Student: The target is a cytoplasmic protein from Salmonella, with this sequence: MLTNVKEIKAIDFFTTGISMVNDKDTAVLISELMLRFGKEVDESVAVVQSRCDEDEFKVYREAVGFIMDEMLIKIMNPLYEKHPEIKPKGLK

The starting nanobody is: EVQLQASGGGLVQAGGSLRLSCAASRSFFTFFISGWYRQAPGKQRELVASILMSGNTDYPDSVKGRFAISRDNAENTVYLQMNSLKPEDTAVYYCNTVDAQLDGFWGQGTQVTVSS

Predicted structure:
């Protein structure tokens, strides 16, 4: 993932009350990306479990947990607050 | 399909404690968010505790400081420790788990009754 401070400025929703993504079609695309990424990262935990020592697996699973929490808190929750109609049914 | 088995409810006097358990048929490393909800007669189901994959927890003010959610990944089980119980905590308690694709799964309810 590339980071450019000037081009990433659009994520500065913390300062003005501007929602994460106003355009609904764009929000749908980002939601789909978040769901796909979450699935693939979770599947990587299974790969580590099957191929690595138990201690390495526990460290990796913990790291994945922090990453997935940040995806939920920083991107998915604000996205679904703005666009509740696209919120997955399991998410409360 | 994931199956959740909730247990641990019962009758308890006000001021007492109960511990609810929610056992899942699948490993918790595939589940992203877990929580406990309750529903009293004539009321809407409400969240009383949640725990994220990292272990981060959240509670509404009505139970904060009295209820504690925890998870045992080795046992595929989520717990709700309920302390300082009040008659207004009387409800059917349900556990819920959300997977990495944000699909939700519910257990059957377990009745908690708090007598004064």
């Amino acid at each position: 993932m590339l980071t450019n401070v000037k081009e990433i400025k659009a994520i500065d929703f913390f300062t003005t009350g501007i929602s994460m993504v106003n355009d609904k079609d764009t929000a749908v695309l980002i939601s789909e990306l978040m769901l796909r990424f979450g699935k693939e990262v979770d599947e990587s935990v299974a790969v580590v479990q099957s191929r690595c020592d138990e201690d390495e697996f526990k460290v990796y699973r913990e790291a994945v947990g922090f990453i997935m929490d940040e995806m939920l808190i920083k991107i998915m929750n604000p996205l679904y607050e703005k666009h509740p109609e696209i919120k997955p049914k399991g998410l409360k | 399909e994931v199956q959740l088995q909730a247990s641990g409810g019962g009758l308890v006097q006000a001021g007492g404690s109960l511990r609810l358990s929610c056992a899942a048929s699948r490993s918790f490393f595939t589940f992203f968010i877990s929580g406990w909800y309750r529903q009293a007669p004539g009321k809407q189901r409400e969240l009383v505790a949640s725990i994220l994959m990292s272990g981060n927890t959240d509670y509404p003010d009505s139970v904060k400081g009295r209820f504690a959610i925890s998870r045992d990944n080795a046992e595929n089980t989520v717990y709700l420790q309920m302390n300082s119980l009040k008659p207004e905590d009387t409800a059917v308690y349900y556990c819920n788990t959300v997977d990495a694709q944000l699909d939700g799964f519910w257990g059957q309810g377990t009745q908690v009754t708090v007598s004064s």

Tutor: All structures and outcomes here come from computation, not from laboratory measurement.

Student: The first round makes T30S+S54N+N56K+L102D in the binder. What do the original residues touch, and what happens?

Tutor: S54 packs against target F66 and D69 and hydrogen-bonds to D69, while L102 sits among target L35, M76, P88 and L91. T30 grazes target D42, and N56 has no consistent partner. The edits are predicted to diminish binding, so the starting design stays. No reliable pose emerges, though putting a charge in L102's nonpolar surroundings may contribute.

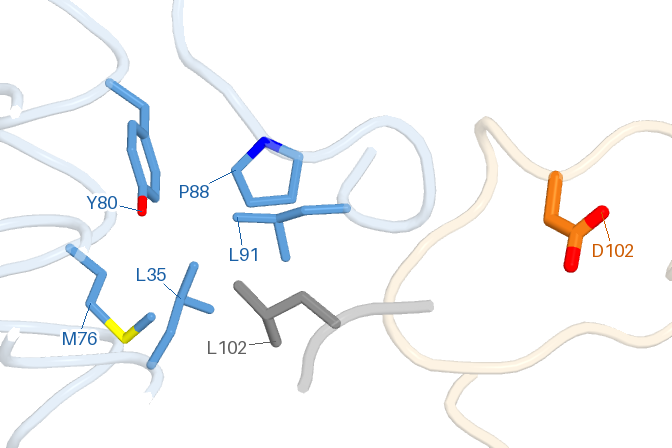
L102D is overlaid on the earlier pose near target L35, M76, P88 and L91, with the old side chain gray, the new one orange and target residues blue. Dashes in these pictures mark polar contacts in a single prediction; the text follows the consensus of the predictions, so the two can differ.

Student: What about I33V+L52V+N56H+V98L?

Tutor: Binder I33, L52 and V98 rest on target L72, D69 and G90, respectively, while N56 is free. Predicted binding is reduced, and the edits are dropped. The variant's placement is uncertain, but the two shorter valines might reach the target helix less well.

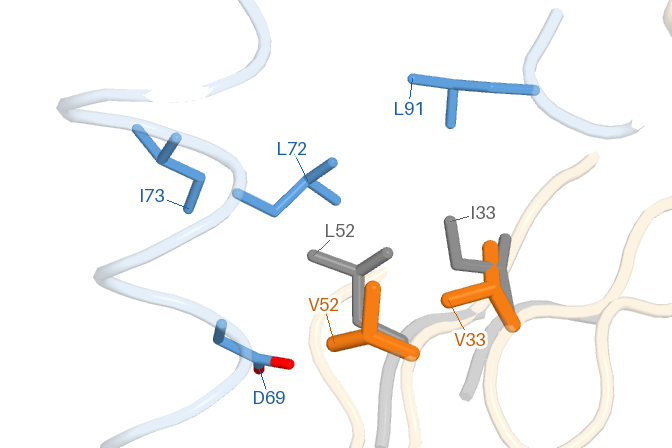
L52V and I33V are overlaid on the earlier pose beside target D69, L72 and I73.

Student: And T30F+S54P?

Tutor: T30 lies at the edge of target D42, and S54 bonds to target D69 through both backbone and side chain. This pair is expected to reduce affinity and is left behind. There is no dependable structure, but proline has neither a backbone NH nor a hydroxyl, so it probably cannot keep those bonds.

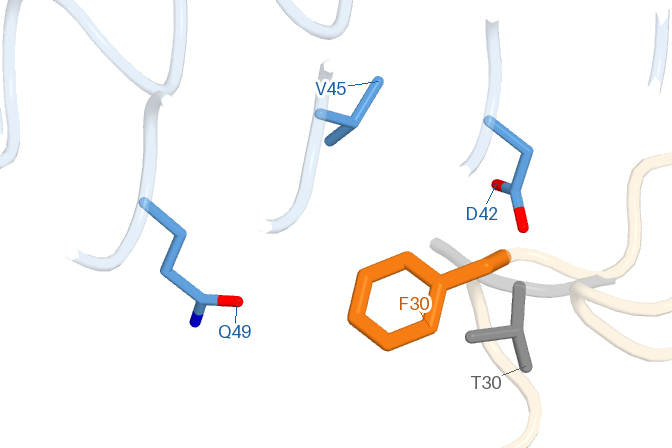
T30F is overlaid on the earlier pose near target D42, V45 and Q49.

Student: How does T30H+L52Y+V98H+L102I fare?

Tutor: T30, L52 and V98 lie by target D42, D69 and G90, and L102 covers the nonpolar patch around target L91. Predicted binding is greatly reduced, so the start remains the best design so far. With four edits and no trustworthy pose, the cause stays open.

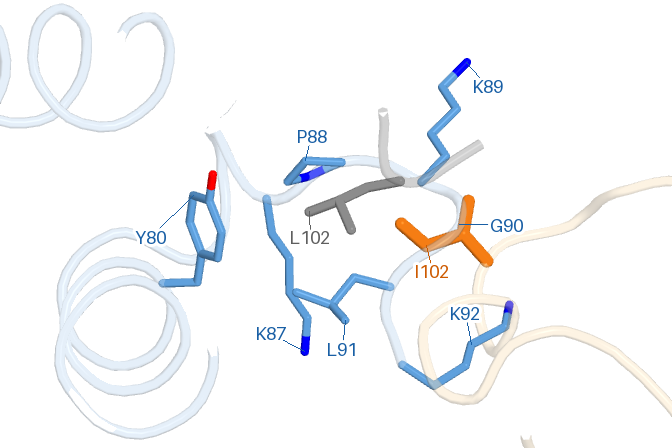
L102I is overlaid on the earlier pose near target Y80, P88 and L91.

Student: What comes of F32W+S54D+L102T+G104N?

Tutor: F32, in CDR1, lies against target M68 and L72, and S54, in CDR2, bonds to target D69. In CDR3, L102 covers its nonpolar patch and G104 skims target G90. The modelled interface improves greatly, making this the best design so far.

W32 keeps the old partners and adds target G38, M71, M76 and L91. The smaller T102 retains only target P88 and L91, and N104 hydrogen-bonds to the backbone of target G90. D54 keeps the backbone bond to target D69 but brings two negative charges together. Elsewhere, binder T30 gains a backbone bond to target D42 and packing on M68, binder L52 reaches target I73, and binder I33 leaves target L72. The broad tryptophan ring plausibly fills the hydrophobic surface better, but no edit can be credited alone.

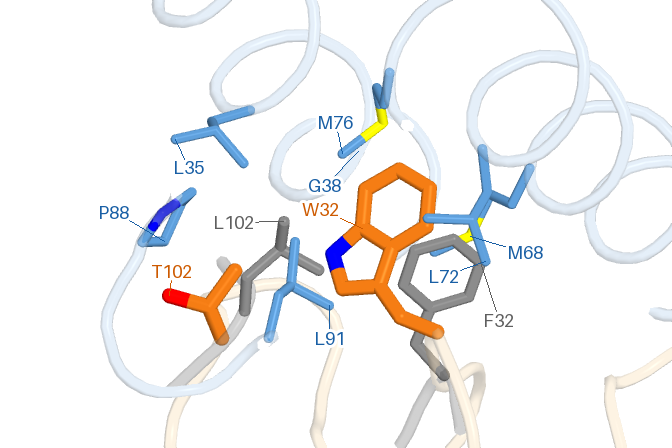
F32W and L102T are shown with target L35, G38, M68, L72, M76, P88 and L91.

Student: On that design, what does F28S do?

Tutor: F28 only brushes target R61. The edit is predicted to diminish binding and is not kept. The pose shifts: S28 meets target A46, binder S27 bonds to target Q49 and R61, and binder W32 bonds to target D69. Meanwhile, binder F29 loses target V45, A46 and Q49, which suggests that the new hydrogen bonds do not repay the lost packing.

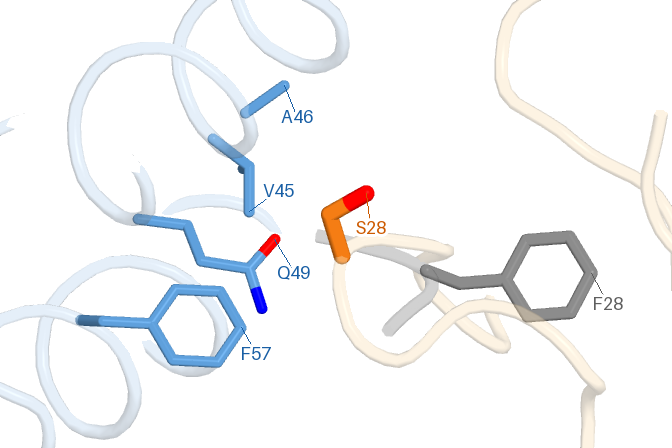
F28S is shown near target V45, A46, Q49 and F57, with the old binder overlaid on the new pose.

Student: What about V98H?

Tutor: V98, in CDR3, makes light contact with target G90 and L91. Predicted binding is sharply reduced, so valine stays. The pose is unresolved, but a larger, more polar ring may fit poorly against this target loop.

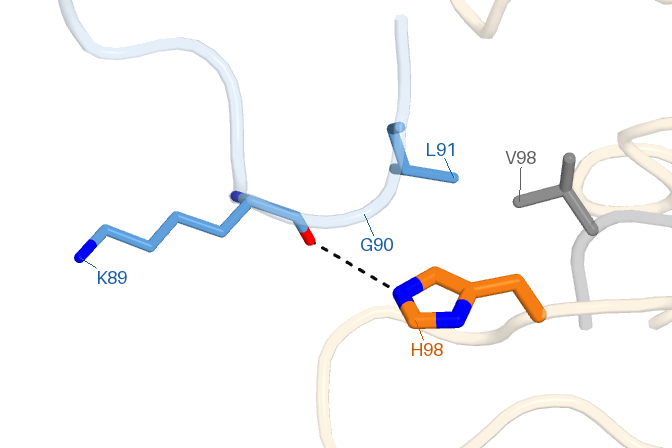
V98H is shown beside target K89, G90 and L91.

Student: And S27W+L52W?

Tutor: S27 grazes target R61, and L52 packs against target D69 and I73. The pair is expected to reduce affinity substantially and is discarded. No clear pose results; one possibility is that tryptophan at 52 crowds the target helix.

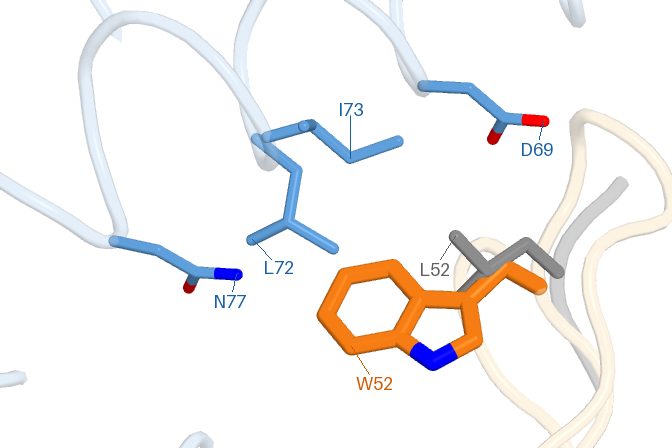
L52W is overlaid on the earlier pose near target D69, L72 and I73.

Student: What happens with S27T+F29L?

Tutor: Both are in CDR1, with S27 just reaching target R61 and F29 lying on target V45, A46, Q49 and F57. The pair is predicted to boost binding and is carried forward. T27 still hardly meets R61. L29 keeps target V45, A46 and F57 while giving up Q49, and binder T30 gains packing on V45. Leucine may let the loop settle more snugly while staying hydrophobic, although the two edits are not separated.

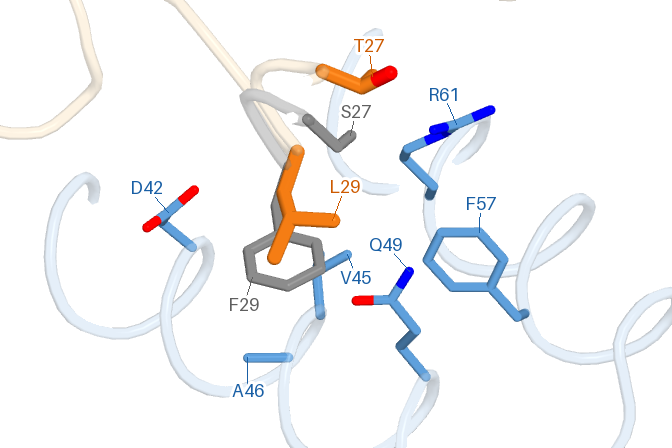
F29L and S27T are shown with target V45, A46, Q49, F57 and R61.

Student: How about F31V+L52P+Q101K+T102Y?

Tutor: F31 skims target M68, and L52 rests on target D69, L72 and I73. Q101 lies against target K39, and T102 against target P88 and L91. The modelled interface deteriorates severely, and the edits are dropped. Without a reliable pose, I can only suggest that proline distorts CDR2 or that the new lysine repels target K39.

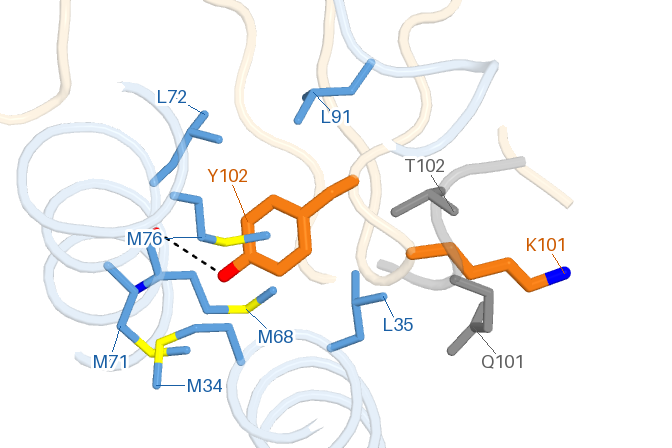
T102Y and Q101K are shown with target M34, L35, M76 and L91.

Student: What does L29S do alone?

Tutor: L29 sits on the patch formed by target V45, A46 and F57. The edit is predicted to diminish binding greatly, so leucine stays. S29 makes only glancing contact with target D42, V45, A46 and R61, and binder L52 loses target L72. Serine is probably too small and polar to cover the patch.

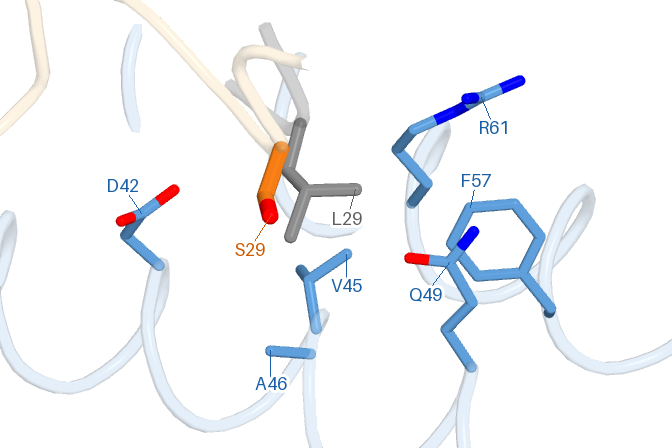
L29S is shown among target D42, V45, A46, F57 and R61.

Student: And L29F+A100M+T102D+N104V?

Tutor: L29 occupies that same patch, A100 touches target D42, T102 meets target P88 and L91, and N104 bonds to target G90. Predicted binding is much reduced, and nothing is retained. The pose is uncertain, but valine cannot make asparagine's side-chain hydrogen bond. Since earlier designs accommodate F29, the CDR3 edits seem likelier to explain a loss this large.

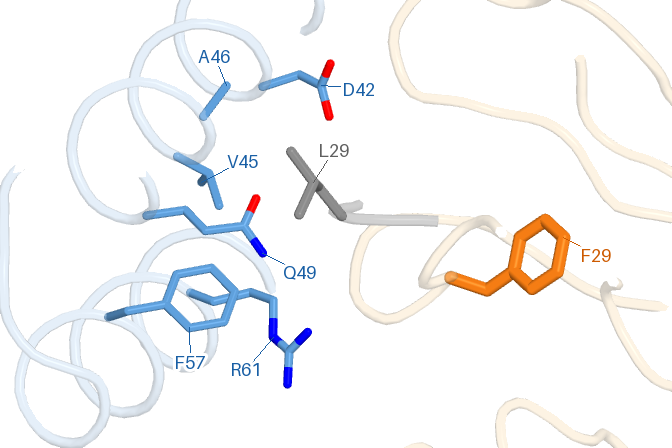
L29F is overlaid on the earlier pose near target V45, A46, Q49 and F57.

Student: What follows from L29I+T30A+L52Y+D54N?

Tutor: Next to L29 on its patch, T30 bonds to target D42 through backbone and side chain and packs against target V45 and M68. L52 lies along target D69, L72 and I73, and D54 has its backbone bond to D69. The modelled interface deteriorates markedly, so the best design so far stands.

I29 keeps the patch and adds a backbone bond to target R61, but A30 loses the side-chain bond and the V45 and M68 contacts. Y52 loses target I73. N54 hydrogen-bonds to target D69, yet the backbone bonds from binder positions 53 and 54 disappear. Binder R71 also approaches the similarly charged target R61. Any of these losses, or that repulsion, could contribute.

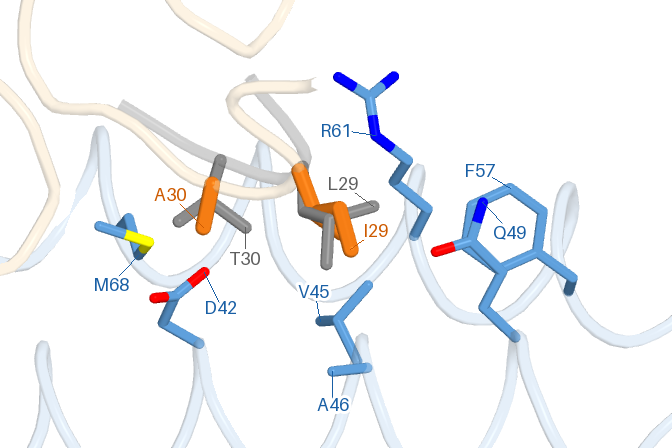
L29I and T30A are shown with target D42, V45, A46, F57, R61 and M68.

Student: What about L52Y by itself?

Tutor: L52 spans target D69, L72 and I73. Tyrosine is expected to reduce affinity strongly and is not adopted. Although no dependable pose emerges, its bulk may keep CDR2 from sitting close to D69. It could also account for much of the previous round's loss.

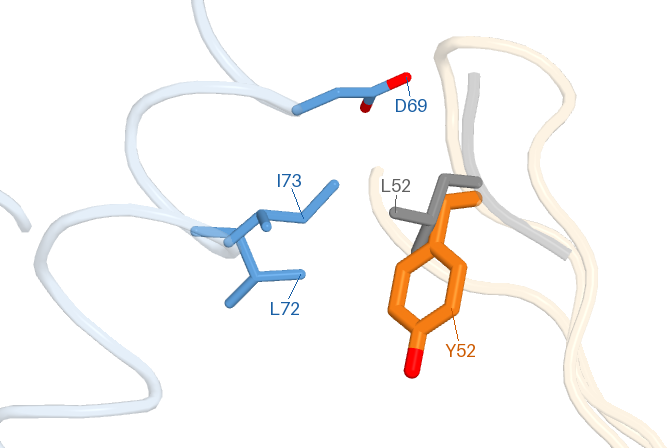
L52Y is overlaid on the earlier pose beside target D69, L72 and I73.

Student: How does L29S+F31L+V98T+A100E turn out?

Tutor: L29 covers target V45, A46 and F57, and F31 brushes target M68. V98 rests on target G90 and L91, and A100 on target D42. Predicted binding is steeply reduced, and the set is discarded. The variant cannot be placed reliably, but L29S is costly alone, and E100 may add repulsion from target D42.

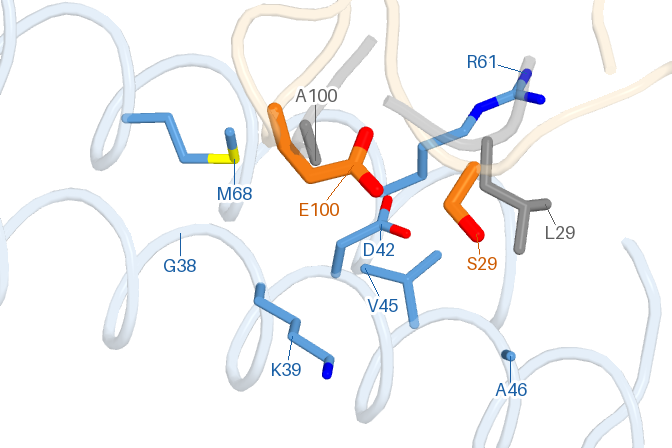
L29S and A100E are shown with target K39, D42, V45 and A46.

Student: And L29D?

Tutor: The leucine again starts against target V45, A46 and F57. The modelled interface deteriorates greatly, so L29 remains. D29 finds no lasting contact, binder T30 loses target V45, and binder W32 loses target G38 and L91. W32 does gain a bond to the backbone of target M68, and binder I33 regains target L72. Aspartate is near leucine in size, so its charge is the likely problem on this nonpolar patch.

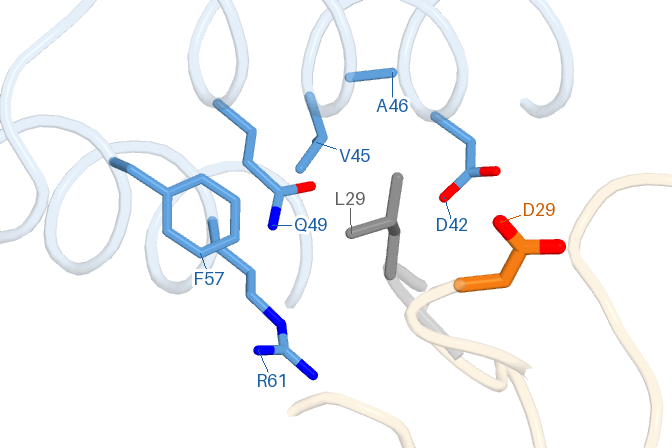
L29D is shown near target D42, V45, A46 and F57.

Student: What does D54T do?

Tutor: D54 packs against target D69 and bonds to it through the backbone, with their negative charges close together. The edit is expected to enhance affinity and joins the best design so far. T54 keeps the backbone bond, adds a side-chain bond to D69 and also packs against target G65 and F66, though binder T102 loses target P88. The gain probably comes from replacing a repelling charge with a compact hydrogen-bond donor.

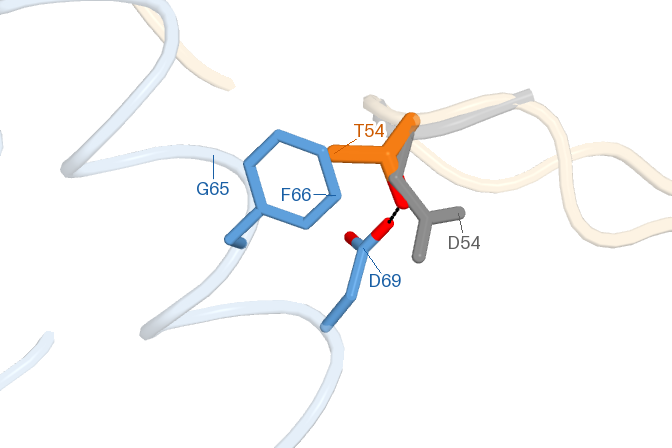
D54T is shown with target G65, F66 and D69.

Student: What about T27W+L52R+T54Y+G55H?

Tutor: T27 grazes target R61, and L52 covers target D69, L72 and I73. T54 bonds to D69, which G55 only skims. The set is predicted to diminish binding greatly and is dropped.

R52 forms a salt bridge with target D69, and binder N56 gains a bond to it, but binder Y54 and M53 have lost their hydrogen bonds there. R52 also lacks the contact with target L72, W27 and H55 touch little, and binder T102 trades target L91 for P88. A salt bridge apparently cannot replace the close fit of CDR2.

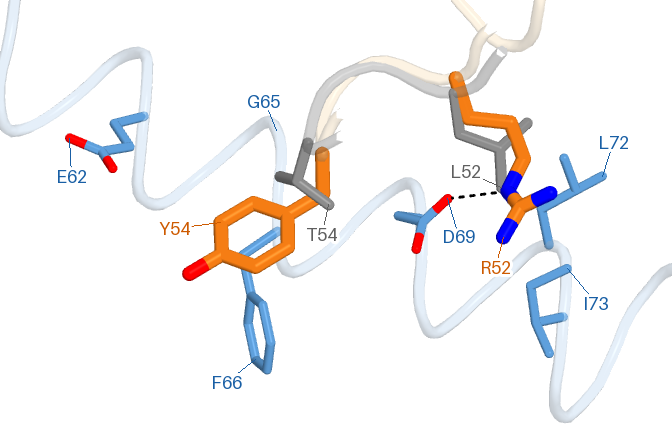
T54Y and L52R are shown with target G65, F66, D69, L72 and I73.

Student: And L29N+M53K+N56L+A100S?

Tutor: L29 holds its patch and a backbone bond to target R61. M53 lies on target G65 with a backbone bond to D69, N56 brushes target I73, and A100 meets target D42. Predicted binding is heavily reduced, and the edits are not kept. No pose is reliable, but a polar residue at 29 is a plausible cause, as with serine and aspartate.

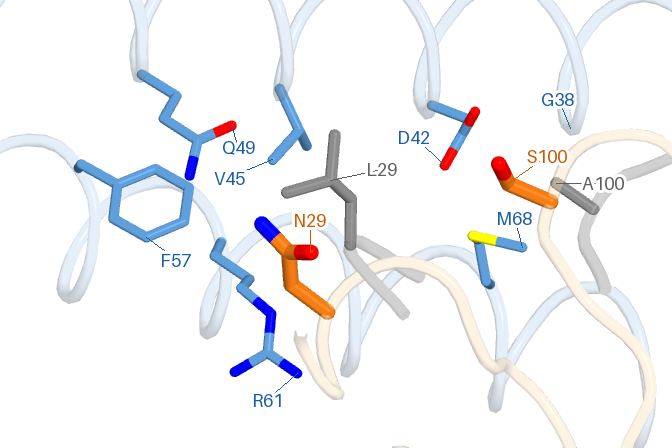
L29N and A100S are overlaid on the earlier pose near target D42, V45, F57 and R61.

Student: Which design is best overall?

Tutor: It carries S27T+F29L+F32W+S54T+L102T+G104N relative to the start, and its predicted binding is greatly improved, with a confidently modelled interface. Its sequence is: EVQLQASGGGLVQAGGSLRLSCAASRTFLTFWISGWYRQAPGKQRELVASILMTGNTDYPDSVKGRFAISRDNAENTVYLQMNSLKPEDTAVYYCNTVDAQTDNFWGQGTQVTVSS

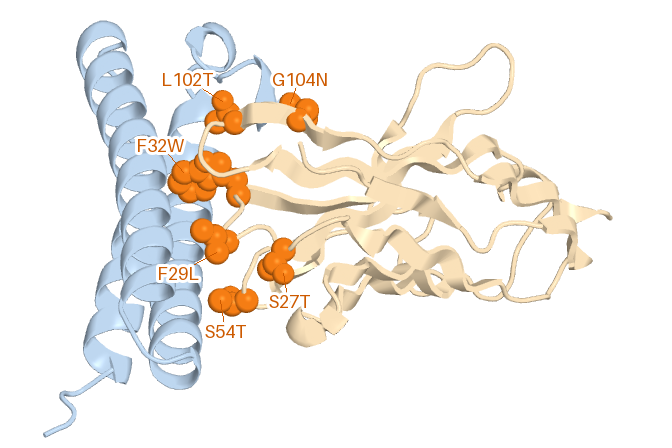
The whole final complex shows the target in pale blue and the binder in pale orange, with side chains that differ from the start as orange spheres.

Student: So what does this target want from a binder?

Tutor: In CDR1, the predictions favor leucine at 29 on target V45, A46 and F57, threonine at 30 bonding to target D42, and tryptophan at 32 across the hydrophobic surface around target M68, L72 and M76. In CDR2, they favor leucine at 52 and threonine at 54, with the backbone at 53 and 54 and the threonine hydroxyl all bonding to target D69. In CDR3, valine at 98, threonine at 102 and asparagine at 104 meet target G90 and L91. Binder W32, T102 and N104 are supported only as a group.

The predictions argue against polar or charged residues at 29, bulky rings at 52, histidine at 98 and a negative charge beside target D69. They also suggest caution with lightly contacting residues such as binder F28, whose replacement can pull a neighbor off the target.